The target is a TetR-family transcriptional regulator from Actinomycetes, and the binder is a 65-residue minibinder.

Target sequence: MTHSRPAEAVHEPRDPARTPAVQARRAELLDRLCELFLAEGFAHFTLDELAGRMHCSKSTLYTLAHSKEQLAVRVVGHFFKRATANIERRVAECTDPRSRMRTYLKAAAAELAPASRRFIADMASNPATRASYESNARAAADRIRQDVHEGVRTGVFREVDSALVAEMVGLTLSAIQRGEISERTGLSDAAAFDALSDFLVGGLSASEADPVRSTEEHGTEEN

Starting binder sequence: MFYELFKAAKNYKGSENLQKFGEAAEKFFDSDNFDFESWQEFFKAARKLSPDEKEKLLKMMRELQ

Co-folded model of the target and the binder:
């Protein structure tokens, strides 16, 4: 009797909330929320206050997240993903490993520069946003380690120095993310990234695998 | 702007590597948080792009502006 009944059609209709126009509007709202959060933090706002500042309804904010905590996670996640895209676009213009690593760290510092101390503290006090920063710090360490390994493979960096430097970078980025560098030195996270960039470029560029000018400059011989 | 770029790359029939990049990028950027594993797949896909494929991607980005 029911030996060959056709299965019902298995088609999911296109979700209207995922069209390019809707995604663009959501990205624009997330960008404005990012700017607000970077400047003022986020833990002290109610959803009513956020809606007021964004000139939208609470129901508009609910299209982004089901709670204020989830909204913070989404806004912080959006910030770090936007930062990743901006940094990689700048790095893509670089043709050598030294310039690429310098550009990465400088661009990362620039993305973090607008982050207020309140924003950093609010991220640290919320487990889910802290996890996003932890994941971003892990990604940055992995990204730098790959650049260092590529530099060794292509003869630009010394192998023994690069193994230690890759581990030092990972440890330092983790300490920055945990707030330990700021607590001990008073540097902002952006300033710490910037200082790390200068240190790494100077240290790795003294490699014996780069013989061109490694021993030439004894002083200001040329003006 | 990034959303259209990743869709263009995913649909670019001239390069399997650009298609995989577009797929990985969409996965990473569509998530609600910053997820390390999806970032890792995105970065791995980006690293597989040749210089010519990277230039094509930059050209796509310029054309979408």

Every structure, contact and binding outcome described here was computed, not measured in a laboratory.

## Round 1: R47H

R47H, applied to this binder, was predicted to yield a looser binder of the target. R47, on the binder's third helix, had formed a hydrogen bond with the target's Q146. The histidine made no lasting contact with the target. Histidine is shorter than arginine, so it probably could not replace that polar contact. The starting sequence remained the working design.

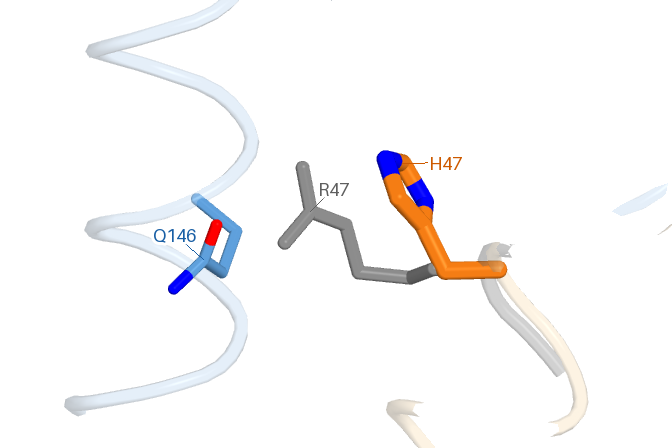
R47H on the binder, with the old side chain in gray, the new one in orange and the target's Q146 in blue. Each close-up shows one of several predicted models, with close polar atoms joined by dashes; the text goes by what most predictions agree on, which may be fewer bonds.

## Round 2: F42W

The predicted effect of F42W on binding was positive. F42, on the binder's third helix, had only grazed the target's T84, whereas W42 packed against it. Nearby, binder residue F34 gained packing on the target's K81, while F28 gave up its own contact with T84. Tryptophan's larger aromatic surface plausibly made better use of this spot. F42W was carried forward into the working design.

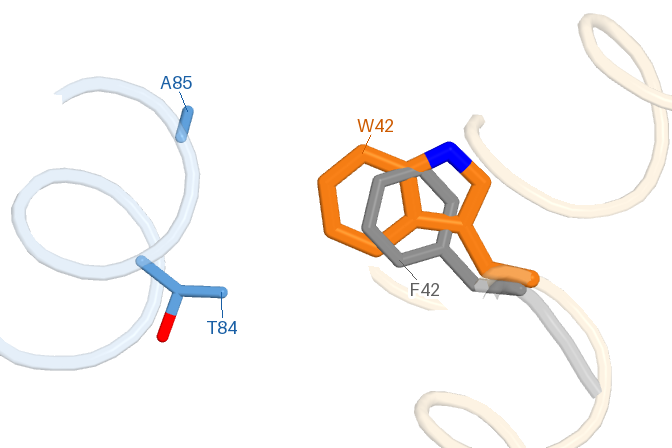
F42W on the binder, beside the target's T84 and A85.

## Round 3: D32E, F36L and R47E

Binding-wise, the variant with D32E, F36L and R47E was predicted to be essentially unchanged. It reached that result in a different pose. In the working design, D32 in a loop formed a salt bridge with the target's R74, and F36 on helix 3 packed on R138, A139 and D142. In the new pose, E32 lay loosely near the target's R184 and T185, L36 packed on F199, and E47 formed a salt bridge with R158. Because the whole binder had moved, the result does not show how each mutation would behave at the original site. The working design stayed as it was.

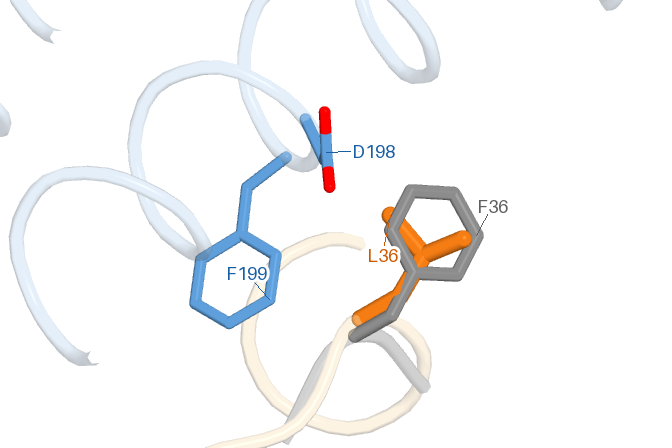
F36L, with the old binder laid onto the new pose, near the target's D198 and F199.

## Round 4: D32Y, F34V and M61Q

Following D32Y, F34V and M61Q, this binder was predicted to bind the target far less tightly. The model settled on no reliable placement, so only the lost contacts can be described. D32 had paired with the target's R74. F34, in the same loop, had packed among F80, K81, S132, S135, N136 and A139, and M61 on helix 4 had rested on R89. Replacing D32 with tyrosine removed the negative charge that had faced R74, a likely handicap, but the three mutations cannot be separated. None was kept.

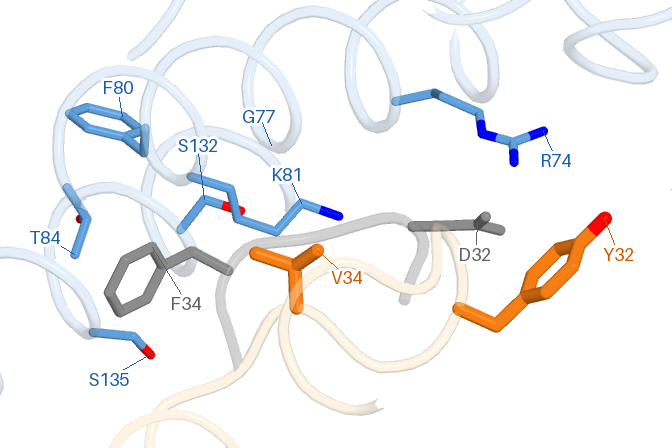
F34V and D32Y laid onto the earlier design's pose, with the target's R74, G77, F80, K81, T84, S132 and S135.

## Round 5: F34I

Carrying F34I, the binder was predicted to attach to the target far less firmly. This round tested position 34 alone. Phenylalanine had packed against six target residues, from F80 and K81 to S132, S135, N136 and A139. With isoleucine the binder took up a different pose, in which I34 packed on the target's I181, T185 and F199. Isoleucine is also greasy, so hydrophobicity alone was apparently not enough; the aromatic ring seems to matter here. F34 was retained.

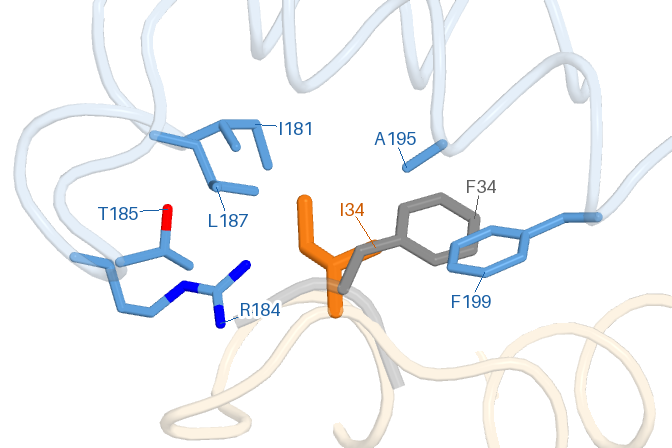
F34I, with the old binder laid onto the new pose, near the target's I181, R184, T185, L187, A195 and F199.

## Round 6: F28Y, F29Y and F34Y

F28Y, F29Y and F34Y, applied together to this binder, were predicted to yield a much looser binder of the target. F28 and F29, on helix 2, had both packed on the target's K81, with F29 also reaching A85, and F34 had filled its larger contact area. No dependable pose emerged for the triple variant. Each tyrosine keeps the ring but adds a polar hydroxyl, which may have been unwelcome in at least one of these places. Which one, the round cannot say. The working design was unchanged.

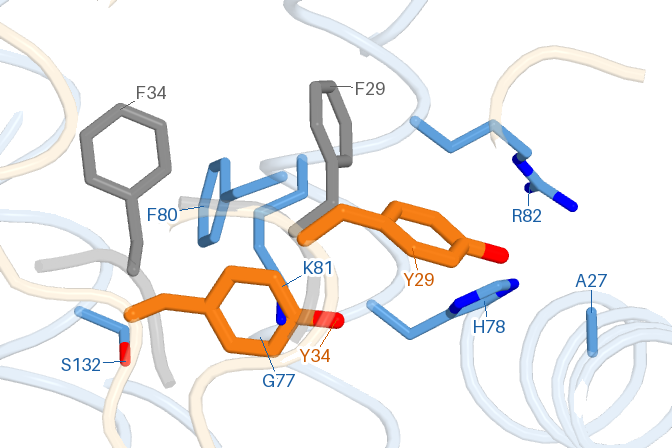
F34Y and F29Y laid onto the earlier design's pose, with the target's A27, G77, H78, F80, K81, R82 and S132.

## Round 7: F29D

The predicted effect of F29D on binding was negative. The binder's backbone at position 29 kept its hydrogen bond to the target's K81, but the side chain's packing on K81 and A85 disappeared. A small, charged aspartate is a poor substitute for a large nonpolar ring, which probably explains the loss. F29 stayed in the working design.

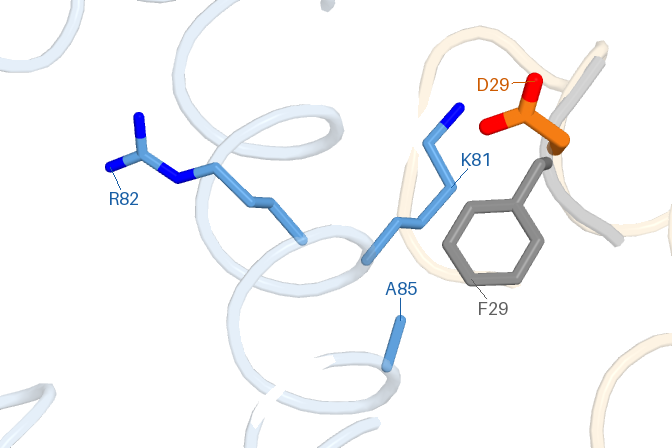
F29D on the binder, beside the target's K81, R82 and A85.

## Round 8: F28Y, W42L and K54M

Binding-wise, the variant with F28Y, W42L and K54M was predicted to be severely impaired. F28 had packed on the target's K81 and W42 on T84, while K54, on helix 4, had made no lasting contact. The model gave no trustworthy pose for the variant. Losing the tryptophan ring at position 42 may have contributed, since gaining it had helped earlier, but the round does not isolate that change. All three mutations were set aside.

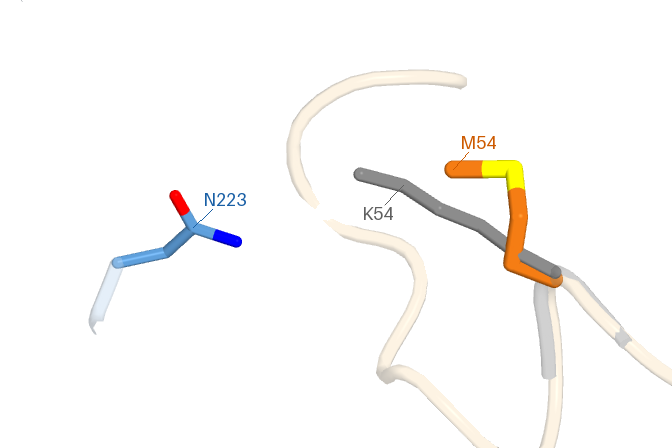
K54M laid onto the earlier design's pose, near the target's N223.

## Round 9: Y3E, N33K and F36Y

Following Y3E, N33K and F36Y, this binder was predicted to bind the target more tightly. Y36 kept the packing of F36 on the target's R138, A139 and D142 and added a hydrogen bond to D142. On helix 1, E3 gave up the packing of Y3 on Q23. In the loop, K33 stayed as loosely placed as N33 had been, near V73, G77, K81 and S132. Elsewhere, binder residue L58 gained packing on the target's A92, while F34 lost K81 and W39 lost R143. The added hydrogen bond is a reasonable explanation, though credit belongs to the set. All three mutations joined the working design.

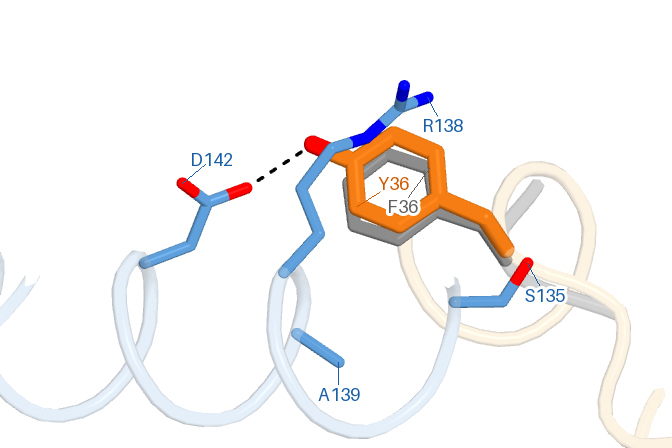
F36Y on the binder, beside the target's S135, R138, A139 and D142.

## Round 10: F2Y, F28Q and F29Q

Carrying F2Y, F28Q and F29Q, the binder was predicted to attach to the target far less firmly. F2, on helix 1, had packed on the target's A85, N86 and R89, and F28 and F29 had packed around K81. The variant had no reliable pose. Two glutamines in place of phenylalanines replaced nonpolar rings with polar chains, a likely cost, although F2Y may have contributed too. The working design was left alone.

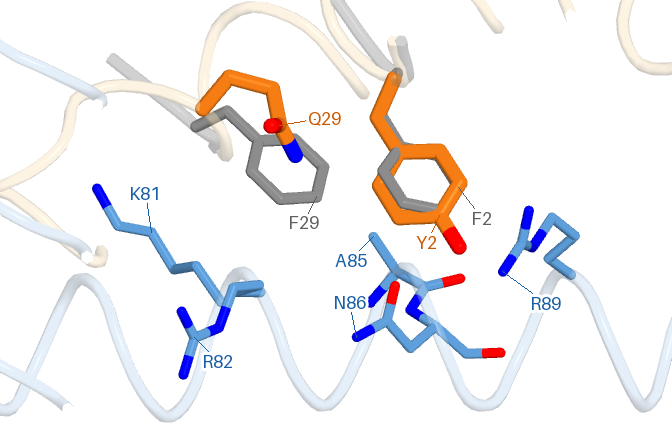
F2Y and F29Q laid onto the earlier design's pose, with the target's K81, R82, A85, N86 and R89.

## Round 11: W39E, F43D and Q65W

W39E, F43D and Q65W, applied together to this binder, were predicted to yield a much looser binder of the target. On helix 3, W39 had packed on the target's A139 and D142, and F43 on R143 and Q146. Q65, at the end of the chain, had only brushed R89. No dependable pose was found. A glutamate at position 39 would bring negative charge toward the negative D142, which may have hurt, but the mutations were not tested apart. None was adopted.

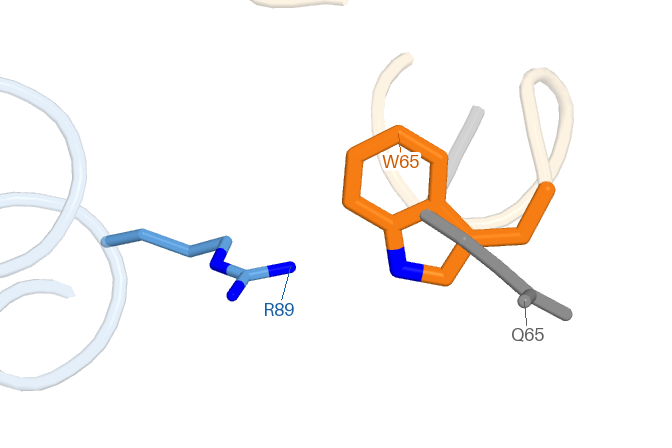
Q65W laid onto the earlier design's pose, near the target's R89.

## Round 12: F28M, D32S and R47L

The predicted effect of F28M, D32S and R47L together was neutral, again with the binder in a different pose. M28 lay loosely near the target's F199, S32 near R184 and T185, and L47 made no lasting contact. The working design's links from F28 to K81, D32 to R74 and R47 to Q146 were all gone. These few contacts do not explain why the prediction held up, and they say little about the original site. The working design stood.

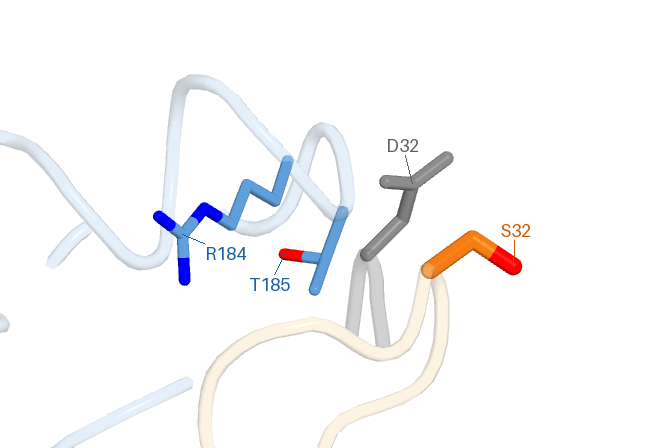
D32S, with the old binder laid onto the new pose, near the target's R184 and T185.

## Round 13: F29Q, F34A and Y36W

Binding-wise, the variant with F29Q, F34A and Y36W was predicted to be severely impaired. F29 had packed on the target's K81 and A85. F34 had packed on F80, S132, S135, N136 and A139, with a backbone hydrogen bond to S132, and Y36 had bonded to D142. The model offered no reliable pose. Alanine's small side chain would leave much of F34's contact area empty, a probable part of the loss, with the other two changes confounding it. The working design did not change.

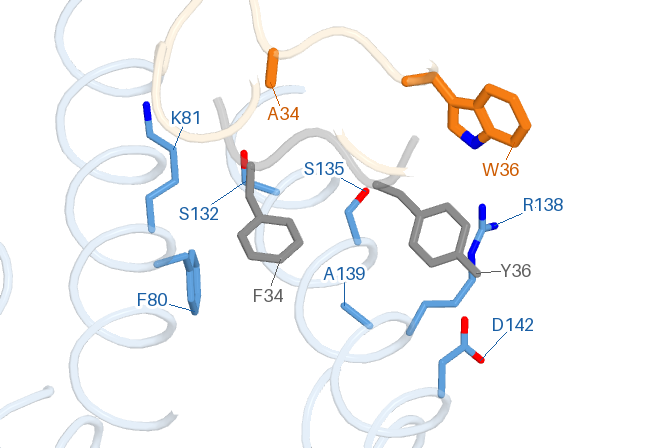
F34A and Y36W laid onto the earlier design's pose, with the target's F80, K81, S132, S135, R138, A139 and D142.

## Round 14: F29Y, R47K and L58I

Following F29Y, R47K and L58I, this binder was predicted to bind the target far less tightly. Y29 kept its backbone hydrogen bond to the target's K81 and its packing there, and its side chain gained a hydrogen bond to the backbone of A85. K47 only grazed Q146, I58 lost A92, and M61 lost R89 as the pose shifted. The lost contacts fit the direction of the result but hardly account for its size. The working design was kept.

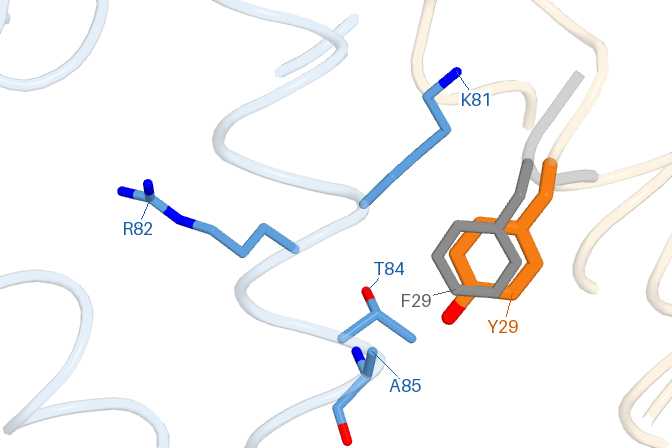
F29Y on the binder, beside the target's K81, R82, T84 and A85.

## Round 15: S38L, F43Y and P51R

Carrying S38L, F43Y and P51R, the binder was predicted to attach to the target more firmly. Y43 packed on the target's R143 and Q146 just as F43 had, and neither L38 nor R51 touched the target steadily. Elsewhere, binder residue F34 regained K81 and Y36 reached S135, while W42 lost its packing on T84. The contacts do not reveal which mutation helped. All three were carried forward.

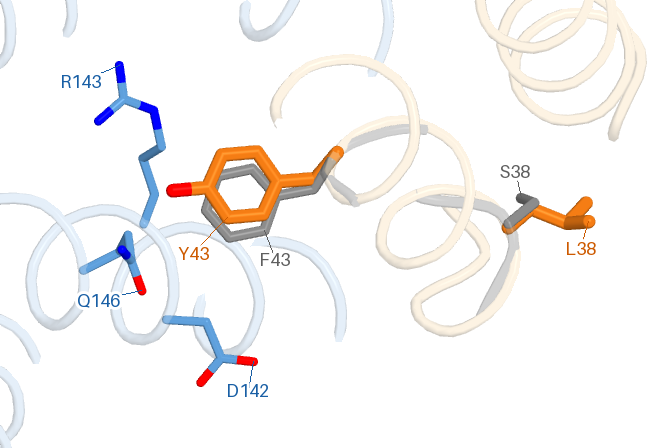
F43Y and S38L on the binder, beside the target's D142, R143 and Q146.

## Round 16: F2L, R47Q and M61A

F2L, R47Q and M61A, applied together to this binder, were predicted to yield a looser binder of the target. The pose was different: L2 packed on the target's L171, Q47 lay loosely near D161, and A61 touched nothing steadily. Previously F2 had packed on A85, N86 and R89, and M61 on R89. Both replacements there are smaller, which may have weakened the original site, though the effects cannot be separated. The working design remained.

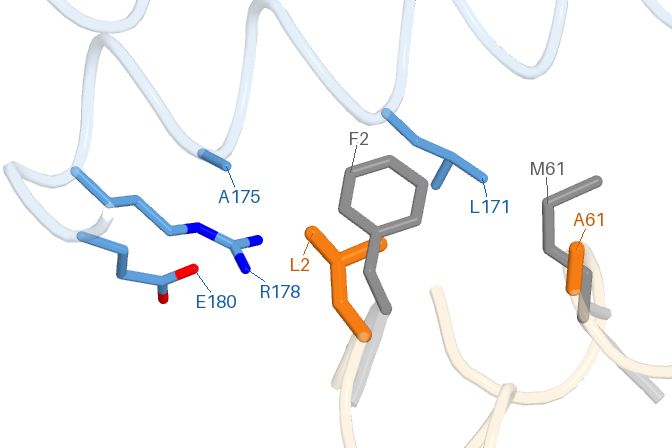
F2L and M61A, with the old binder laid onto the new pose, near the target's L171, A175, R178 and E180.

## Round 17: F28D, Y43D and L58Q

The predicted effect of F28D, Y43D and L58Q on binding was strongly negative. F28 had packed on the target's K81, Y43 on R143 and Q146, and L58 had lightly touched A92. No reliable pose was found. Aspartate's opposite charge to K81 and R143 did not rescue the variant; losing two aromatic rings is a likely cause, but L58Q came with them. The working design was untouched.

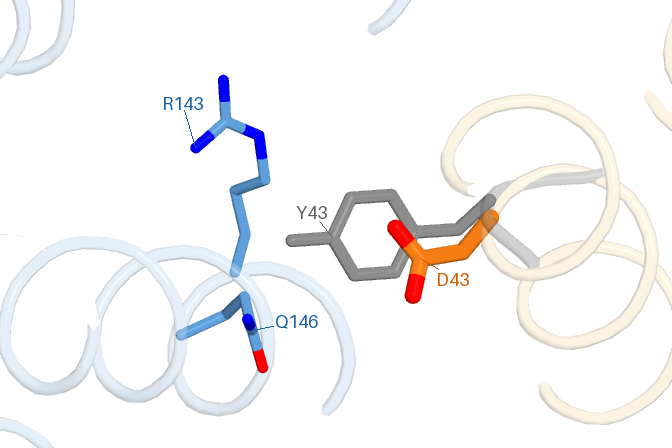
Y43D laid onto the earlier design's pose, with the target's R143 and Q146.

## Round 18: Y36N, L58V and M61Y

Binding-wise, the variant with Y36N, L58V and M61Y was predicted to be severely impaired. N36 only grazed the target's S135, R138 and A139 and lost the hydrogen bond to D142. V58 lost its light touch on A92, while Y61 kept packing on R89 and added a hydrogen bond to it. Binder residues F34 and W39 also exchanged some contacts. Losing the ring at position 36 probably mattered, though it was not tested alone. The mutations were not kept.

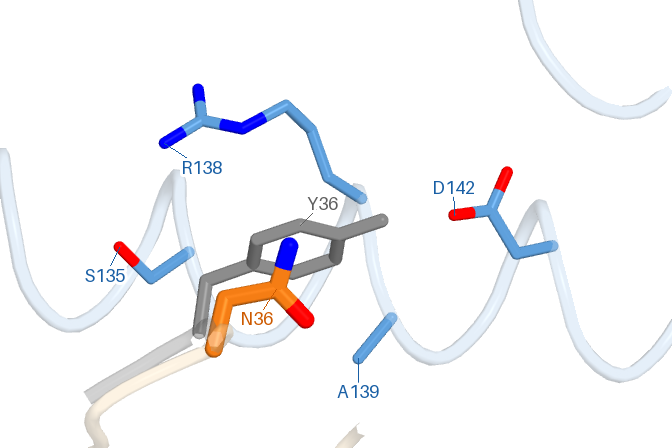
Y36N on the binder, beside the target's S135, R138, A139 and D142.

## What this target wants from a binder

The best design overall was the one reached in round 15, predicted to bind far more tightly than the starting sequence. It carries Y3E, N33K, F36Y, S38L, F42W, F43Y and P51R.

Final binder sequence: MFEELFKAAKNYKGSENLQKFGEAAEKFFDSDKFDYELWQEWYKAARKLSRDEKEKLLKMMRELQ

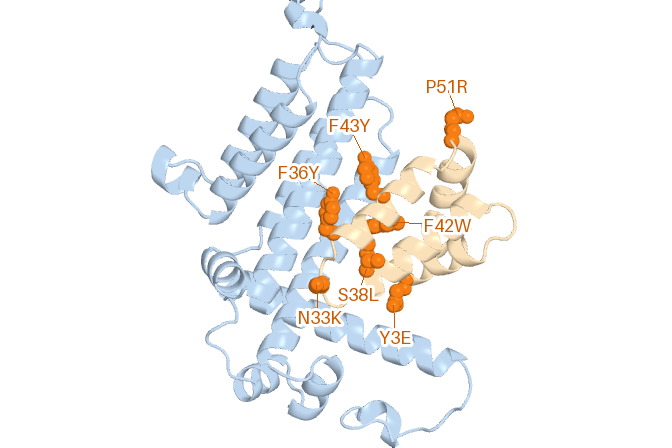
The whole final complex, with the target in pale blue, the binder in pale orange and the side chains that differ from the start as orange spheres.

The predictions favor an aromatic face on the binder, set against the target's helices. The clearest lesson is at position 34: phenylalanine packs among the target's F80, K81, S132, S135, N136 and A139, and isoleucine alone was heavily penalized. Valine, alanine and tyrosine also appeared only in failing sets. Position 29 favors phenylalanine against K81 and A85; aspartate alone was worse, and glutamine and tyrosine failed in company.

Around the target's R138 to Q146, the favored binder residues are Y36, W39 and Y43. Tyrosine at 36 combines packing with a hydrogen bond to D142. Acidic replacements at 39 and 43 are best avoided, though they were tested only in combinations. Tryptophan at 42 helped on its own, even though its contact with T84 later faded.

The evidence is softer elsewhere. F2 and M61 pack near the target's R89, and every set that altered either one lost predicted binding. F28 packs on K81, but methionine there was tolerated in a set that moved the binder. D32 offers a sensible charge partner for R74, yet sets without that salt bridge sometimes held level in other poses. R47 is preferable to histidine, though its contact with Q146 is weak in the final design. The changes at 3, 33, 38 and 51 came in successful sets without strong contacts of their own, so their individual value remains unknown.